# Reshaping a minibinder against a DUF4355 domain-containing protein

The starting design was a 92-residue helical minibinder set against a DUF4355 domain-containing protein from Bacillota. Every structure, and every verdict on whether a change helped, hurt or preserved binding, was computed rather than measured.

Starting binder: SPPPTKEEQARRVEALGRYTEEIIRIVDAARGDERALLEGASALLAQIRREGNPEVGLVAKRAYADLEPGSPSARRVAEIIERLQREYEAAQ

Target: MNAEQKAEYQRKQTEEKLAKREAEVTRRELMAEAKVQLADKGLPVGLAAVLDYTGADECKTSIETVSKAFAEAVECAVNERMKGNPPKAGSPTGKKDPFLEGLGV

Modelled complex:
């Protein structure tokens, strides 16, 4: 490899490193915003760890899909629990709890 | 590390739902029995390892514990899984 080929290789390596850094900055910014949105919906902010941060649209969609998956799992398991020992009198007709209402579905 | 593909992300979301549901089932079935919690948590960790989703399993247990902060059994399951995961990673 001659000197010109080495310089081109090193410039390409620098460009790749910069692109990776920019992607990580974008991920951190989107994650901070996602945690705010999760909190506004009354959802555990720890769900942010499994969101898609490749872009803003992807992040928005993944907030919705992850929130729905978590809420459905909680609802499914709560309904199973209610078969043997219902919660307090005055529970909604088994359709909603305060957590699920915060999802905005 | 590289971001997950769309297919990998969909599998992670699906697994989140299954692990969350299983955690709640373990807590309900144990009825506060420490041995039953350990057995259920160990079985769930084996499932998480088999499916290759340790990060999703961690999120599911923490998210459920945050939802019901007064549930000592949910906190205990989360602690057991976290401890077992740390021991597994240290052995790698």
């Amino acid at each position: 490899m001659n000197a010109e080929q080495k310089a081109e290789y090193q410039r390409k390596q620098t460009e790749e490193k910069l692109a990776k850094r920019e992607a990580e900055v974008t991920r951190r910014e989107l994650m901070a915003e996602a945690k705010v949105q999760l909190a506004d919906k009354g959802l555990p902010v720890g769900l942010a760890a499994v969101l898609d941060y490749t872009g803003a649209d992807e992040c928005k969609t993944s907030i919705e899909t992850v929130s729905k998956a978590f809420a459905e799992a909680v609802e499914c398991a709560v309904n199973e629990r209610m078969k043997g020992n219902p919660p307090k009198a005055g529970s909604p007709t088994g359709k909603k709890d305060p957590f699920l209402e915060g999802l905005g579905v | 590390s590289p971001p997950p593909t769309k297919e990998e992300q969909a599998r992670r979301v699906e697994a989140l739902g299954r692990y969350t549901e299983e955690i709640i089932r373990i807590v309900d079935a144990a009825r506060g029995d420490e041995r039953a919690l350990l057995e259920g948590a160990s079985a769930l960790l084996a499932q998480i390892r088999r499916e290759g989703n340790p990060e999703v399993g961690l999120v599911a247990k923490r998210a459920y514990a945050d939802l019901e902060p007064g549930s000592p059994s949910a906190r205990r399951v989360a602690e057991i899984i976290e401890r077992l995961q740390r021991e597994y990673e240290a052995a790698q």

Helices 1 and 3 formed the binding face. Along helix 1, binder V13, L16, T20 and I24 lay across target V66, L47, F70, A73, V74 and A77. At one end, binder Q9 and R12 hydrogen-bonded to the target backbone; at the other, binder D28 formed a salt bridge with target R81. From helix 3, binder V59, A63, D66 and L67 covered target P44, L47, V50, F70 and V74.

Each mutant was built from, and compared with, the best design so far, called the incumbent. Changes always refer to binder residues.

## 1. E55D/G57V

When E55D/G57V was introduced, predicted binding was greatly weakened. In helix 3, binder E55 had only grazed target A49, and binder G57 had no stable partner. The mutant could not be placed reliably on the target, and such sparse contacts did not explain why.

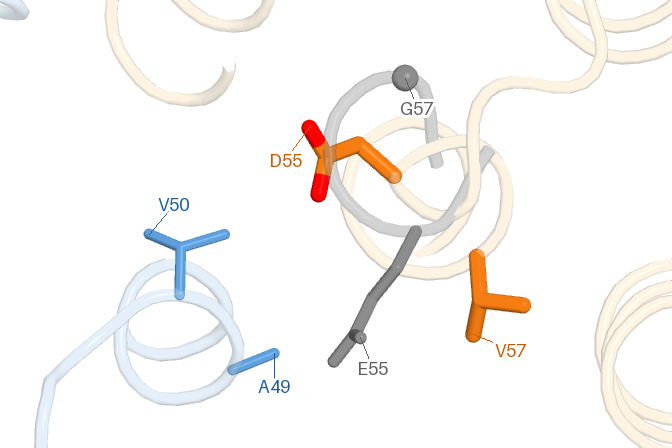
E55D/G57V, with old side chains in gray, new ones in orange, and target A49 and V50 in blue. These views use one predicted model apiece and draw its polar contacts as dashes; the text counts only contacts that most of the models share.

## 2. I24Y/Y64M

I24Y/Y64M was flagged as much looser than the incumbent in the prediction. Binder I24 had rested on target V74 and A77, while binder Y64 skimmed target F70 and R81. No dependable binding mode remained. Tyrosine may have been too bulky at position 24, but the two changes were not separated.

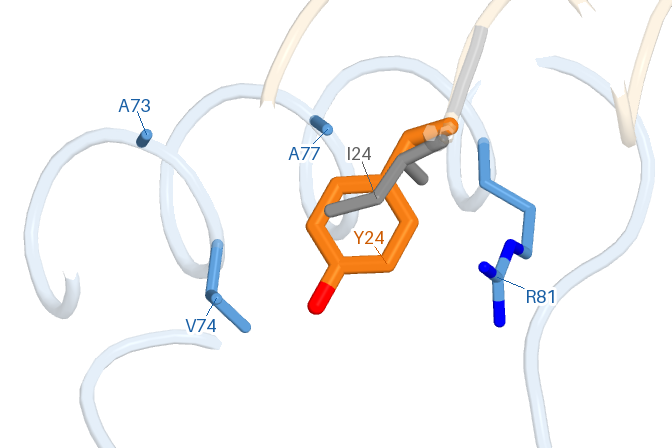
I24Y laid onto the earlier pose, with target A73, V74, A77 and R81.

## 3. R12E

The computed binding outlook for R12E was strongly negative. Binder R12 had hydrogen-bonded to the backbone of target A49, and the mutant found no convincing fit. Arginine can donate a hydrogen bond to a backbone carbonyl and glutamate cannot, so the change probably removed an anchor.

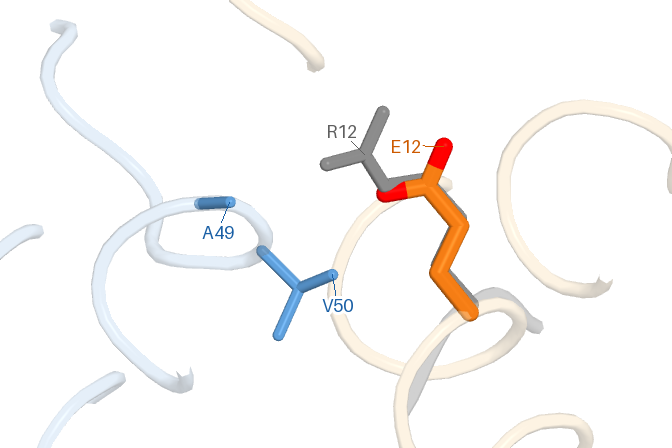
R12E laid onto the earlier pose, with target A49 and V50.

## 4. E21K/E55L

The bottom line on E21K/E55L was far poorer predicted binding. Binder E21 had leaned on target C76, and binder E55 had brushed target A49; afterward, the binder's placement was uncertain. The pair made the binder considerably more positive, but neither change could be blamed alone.

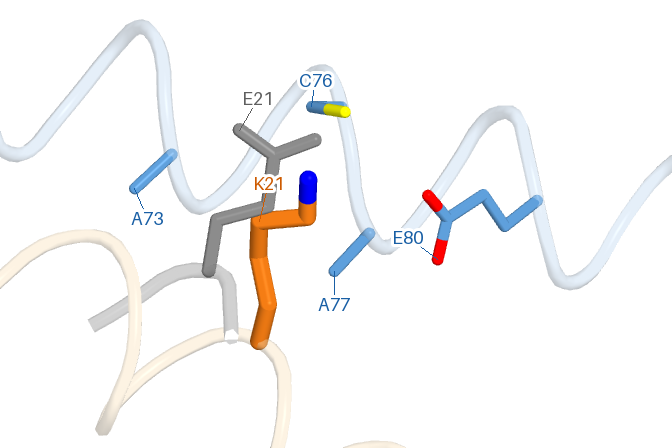
E21K with target A73, C76, A77 and E80.

## 5. P3W/E21D

Introducing P3W/E21D sharply decreased the modelled affinity. Binder P3, in the opening loop, had touched target T54, and binder E21 had met target C76. No trustworthy complex emerged. Either the bulky tryptophan or aspartate's poor fit in helices could have contributed.

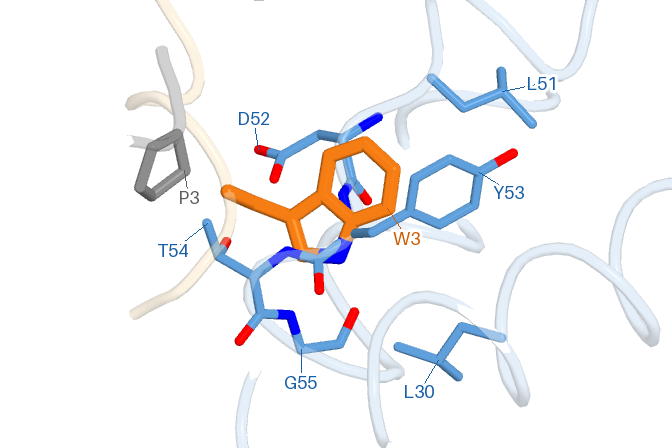
P3W laid onto the earlier pose, with target L30 and L51 through G55.

## 6. Y64N

Y64N was expected to weaken binding severely. Binder Y64 had made only glancing contact with target F70 and R81, yet the mutant had no well-defined placement. The large ring may have supported local packing in a way that small, polar asparagine could not.

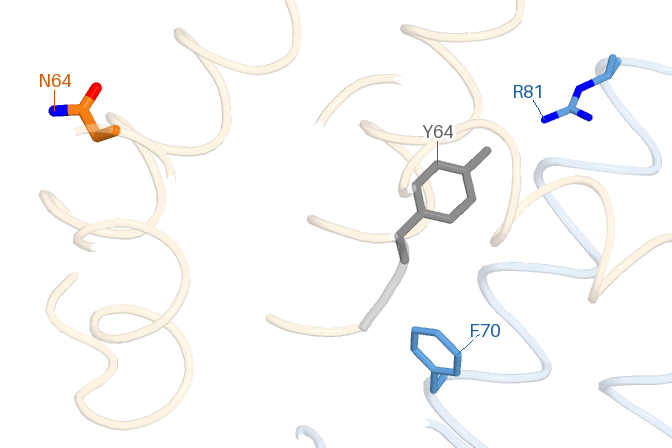
Y64N laid onto the earlier pose, with target F70 and R81.

## 7. E55Q

When E55Q was introduced, predicted binding was weakened. Binder Q55 grazed target A49 just as glutamate had, while the pose shifted and binder E21 picked up target A73. These contacts did not account for the decline. The starting design remained the incumbent.

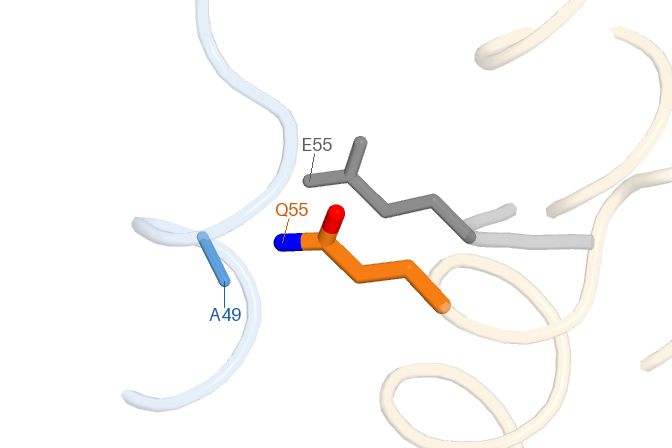
E55Q with target A49.

## 8. V59T

The prediction flagged V59T as much tighter than the incumbent. In helix 3, binder V59 had sat against target L47 and V50; threonine kept both and added target A49. The binder also moved, bringing its E21 onto target A73, and its I26 and E34 onto F99 and P98 in the target's C-terminal tail.

Threonine keeps valine's branched shape but swaps a methyl for a hydroxyl, which may have suited the edge of this hydrophobic patch. V59T was carried forward.

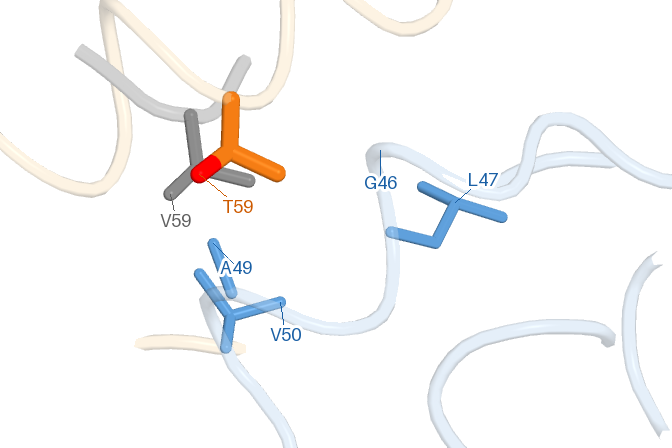
V59T with target G46, L47, A49 and V50.

## 9. A63S

For A63S, the computed binding outlook was negative. Serine retained the contacts of binder A63 with target P44, L47 and F70, but the pose shifted and binder I23, I26 and V27 came away from target F99. A hydroxyl was probably unwelcome among the nonpolar side chains surrounding position 63.

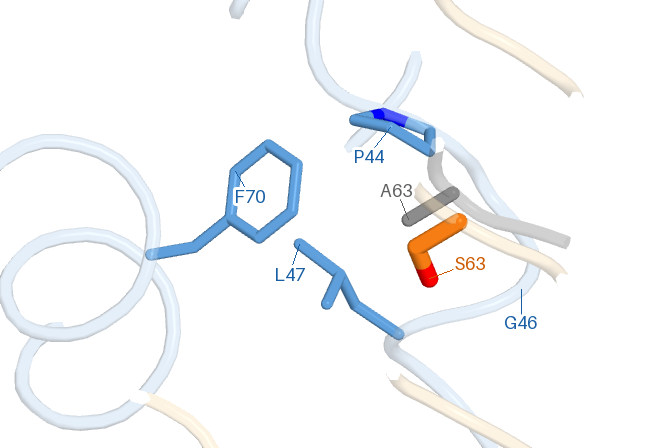
A63S with target P44, G46, L47 and F70.

## 10. I26V

The verdict on I26V was poorer predicted binding. Binder I26, in helix 1, had reached target F99, whereas valine held no lasting contact. Being one carbon smaller, it probably fell short of the ring in this pose.

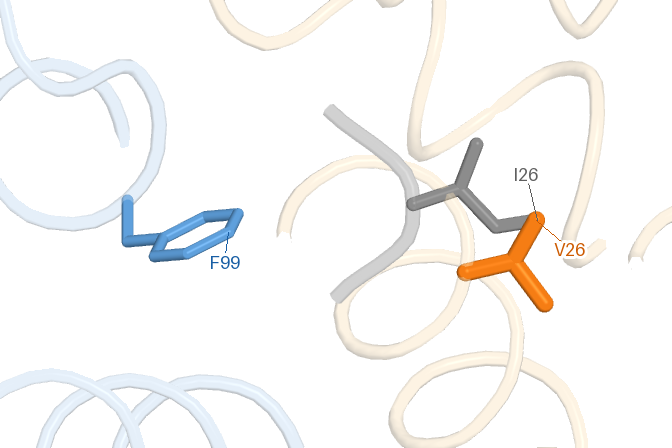
I26V with target F99.

## 11. L44A

Introducing L44A greatly decreased the predicted affinity. Binder L44, in helix 2, had nestled against target L103, and the mutant could not be positioned with confidence. Trimming leucine to alanine may have cost that contact, loosened the binder's own helical bundle, or both.

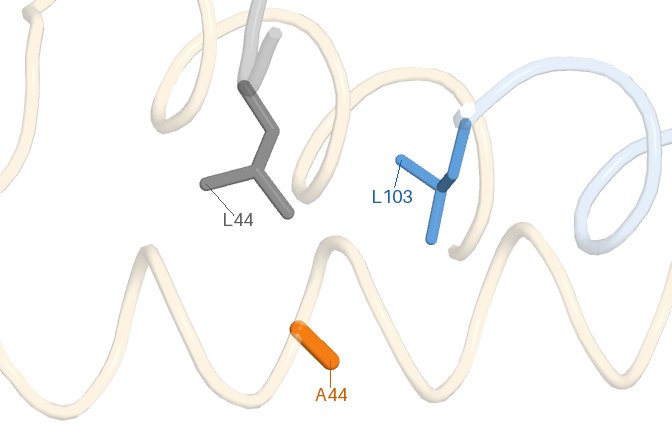
L44A laid onto the earlier pose, with target L103.

## 12. D66L

D66L was expected to weaken binding substantially. Binder D66, in helix 3, had lain against target P44, and leucine left no reliable arrangement. A nonpolar side chain might seem a natural partner for proline, so that contact alone did not explain the result.

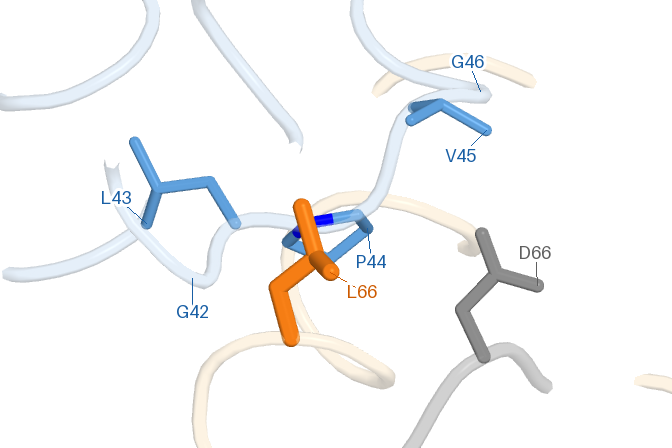
D66L laid onto the earlier pose, with target G42 through G46.

## 13. L67R/A74L

When L67R/A74L entered the incumbent, modelled binding became far weaker. Binder R67 still met target F70, as leucine had, and binder position 74 in helix 4 had no persistent target contact either way. As the pose shifted, binder I23 and V27 lost target F99, and binder E34 lost target P98. Placing a charge against a hydrophobic surface was a plausible cause, though L67R was not tested alone.

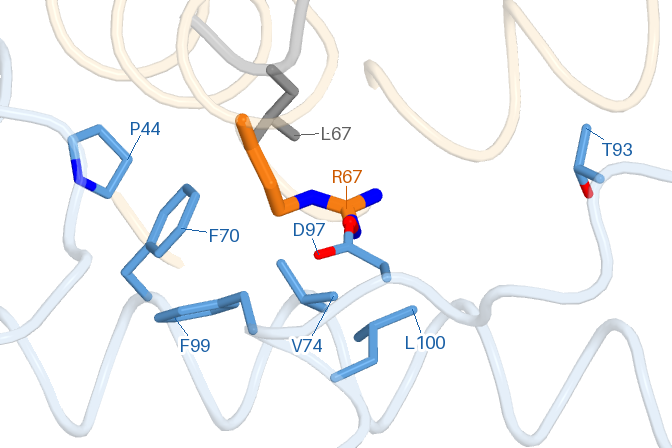
L67R with target residues including P44, F70, V74 and F99.

## 14. E21L/K61A

E21L/K61A was flagged as tighter than the incumbent in the prediction. Binder E21 had touched target A73 and A77 while lying near the like charge of target E80. Leucine settled on target C76 and A77 without that repulsion. Binder K61 had hydrogen-bonded to the backbone of target L100 and pressed against target L100 and L103; alanine gave all this up.

In the shifted pose, binder P4 gained target D52, binder V13 gained target T65, and binder R12 hydrogen-bonded to the backbone of target V50. Binder I23, I26 and V27 released target F99. A better fit along helix 1 may have outweighed the lost tail contacts, but neither change could take sole credit. Both were carried forward.

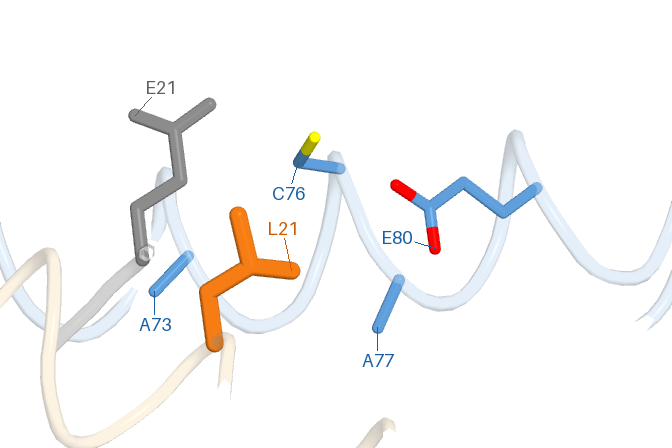
E21L with target A73, C76, A77 and E80.

## 15. P3I

The predicted binding outlook for P3I was about neutral. Isoleucine touched target T54 as proline had, although binder P4 lost target D52. This loop position seemed to tolerate another modest nonpolar side chain, and the incumbent kept its proline.

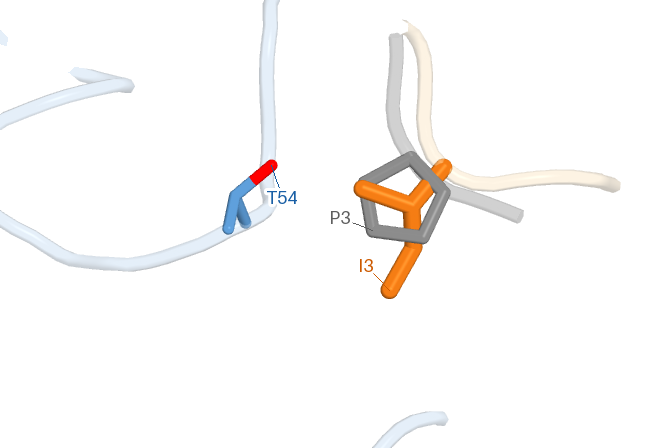
P3I with target T54.

## 16. A63I

The bottom line on A63I was much poorer predicted binding. Isoleucine kept target P44, L47 and F70 and added target G46. However, the binder shifted, its P4 left target D52, and its R12 lost both its hydrogen bond and its packing with target V50. The larger side chain probably acted as a wedge, gaining a local contact at the expense of distant ones.

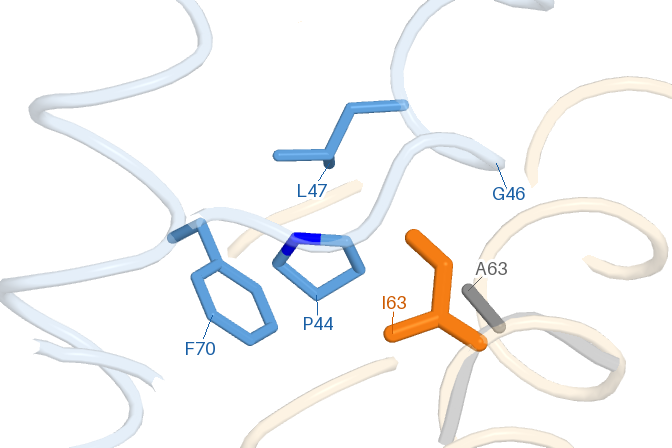
A63I, with the old binder laid onto the new pose beside target P44, G46, L47 and F70.

## The final design and what the target wants

The best design was E21L/V59T/K61A, predicted to bind far better than the start through a confidently modelled interface.

Final binder: SPPPTKEEQARRVEALGRYTLEIIRIVDAARGDERALLEGASALLAQIRREGNPEVGLTAARAYADLEPGSPSARRVAEIIERLQREYEAAQ

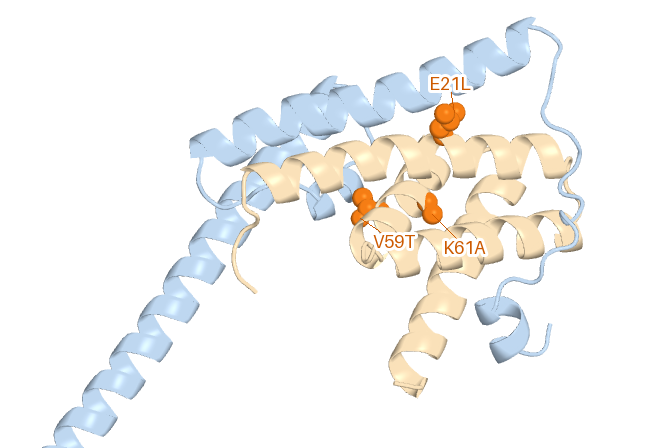
The final complex, with the target in pale blue, the binder in pale orange, and the E21L/V59T/K61A side chains as orange spheres.

The predictions favored a largely nonpolar center. On helix 1, binder V13, L16, T20, L21 and I24 covered target L47, V50 and the helical face from T65 to A77. On helix 3, the preferred residues were threonine at 59 beside target L47 and V50, a small alanine at 63 among target P44, L47 and F70, and leucine at 67. Leucine at binder 21 and alanine at 61 were favored as a pair.

Polar anchors framed that center. Binder Q9 and R12 hydrogen-bonded to the backbone of target V50, binder R25 and D28 formed salt bridges with target E80 and R81 respectively, and binder Y64 hydrogen-bonded to target R81. Contacts with the target's tail appeared dispensable in the final pose.

On the binder, the predictions argued against reversing the charge of R12, adding bulk or polarity at 63, replacing Y64 with a small polar residue, and making D66 hydrophobic. They also favored keeping E55, I26 and L44, even though these lay outside the main contacts of the final interface.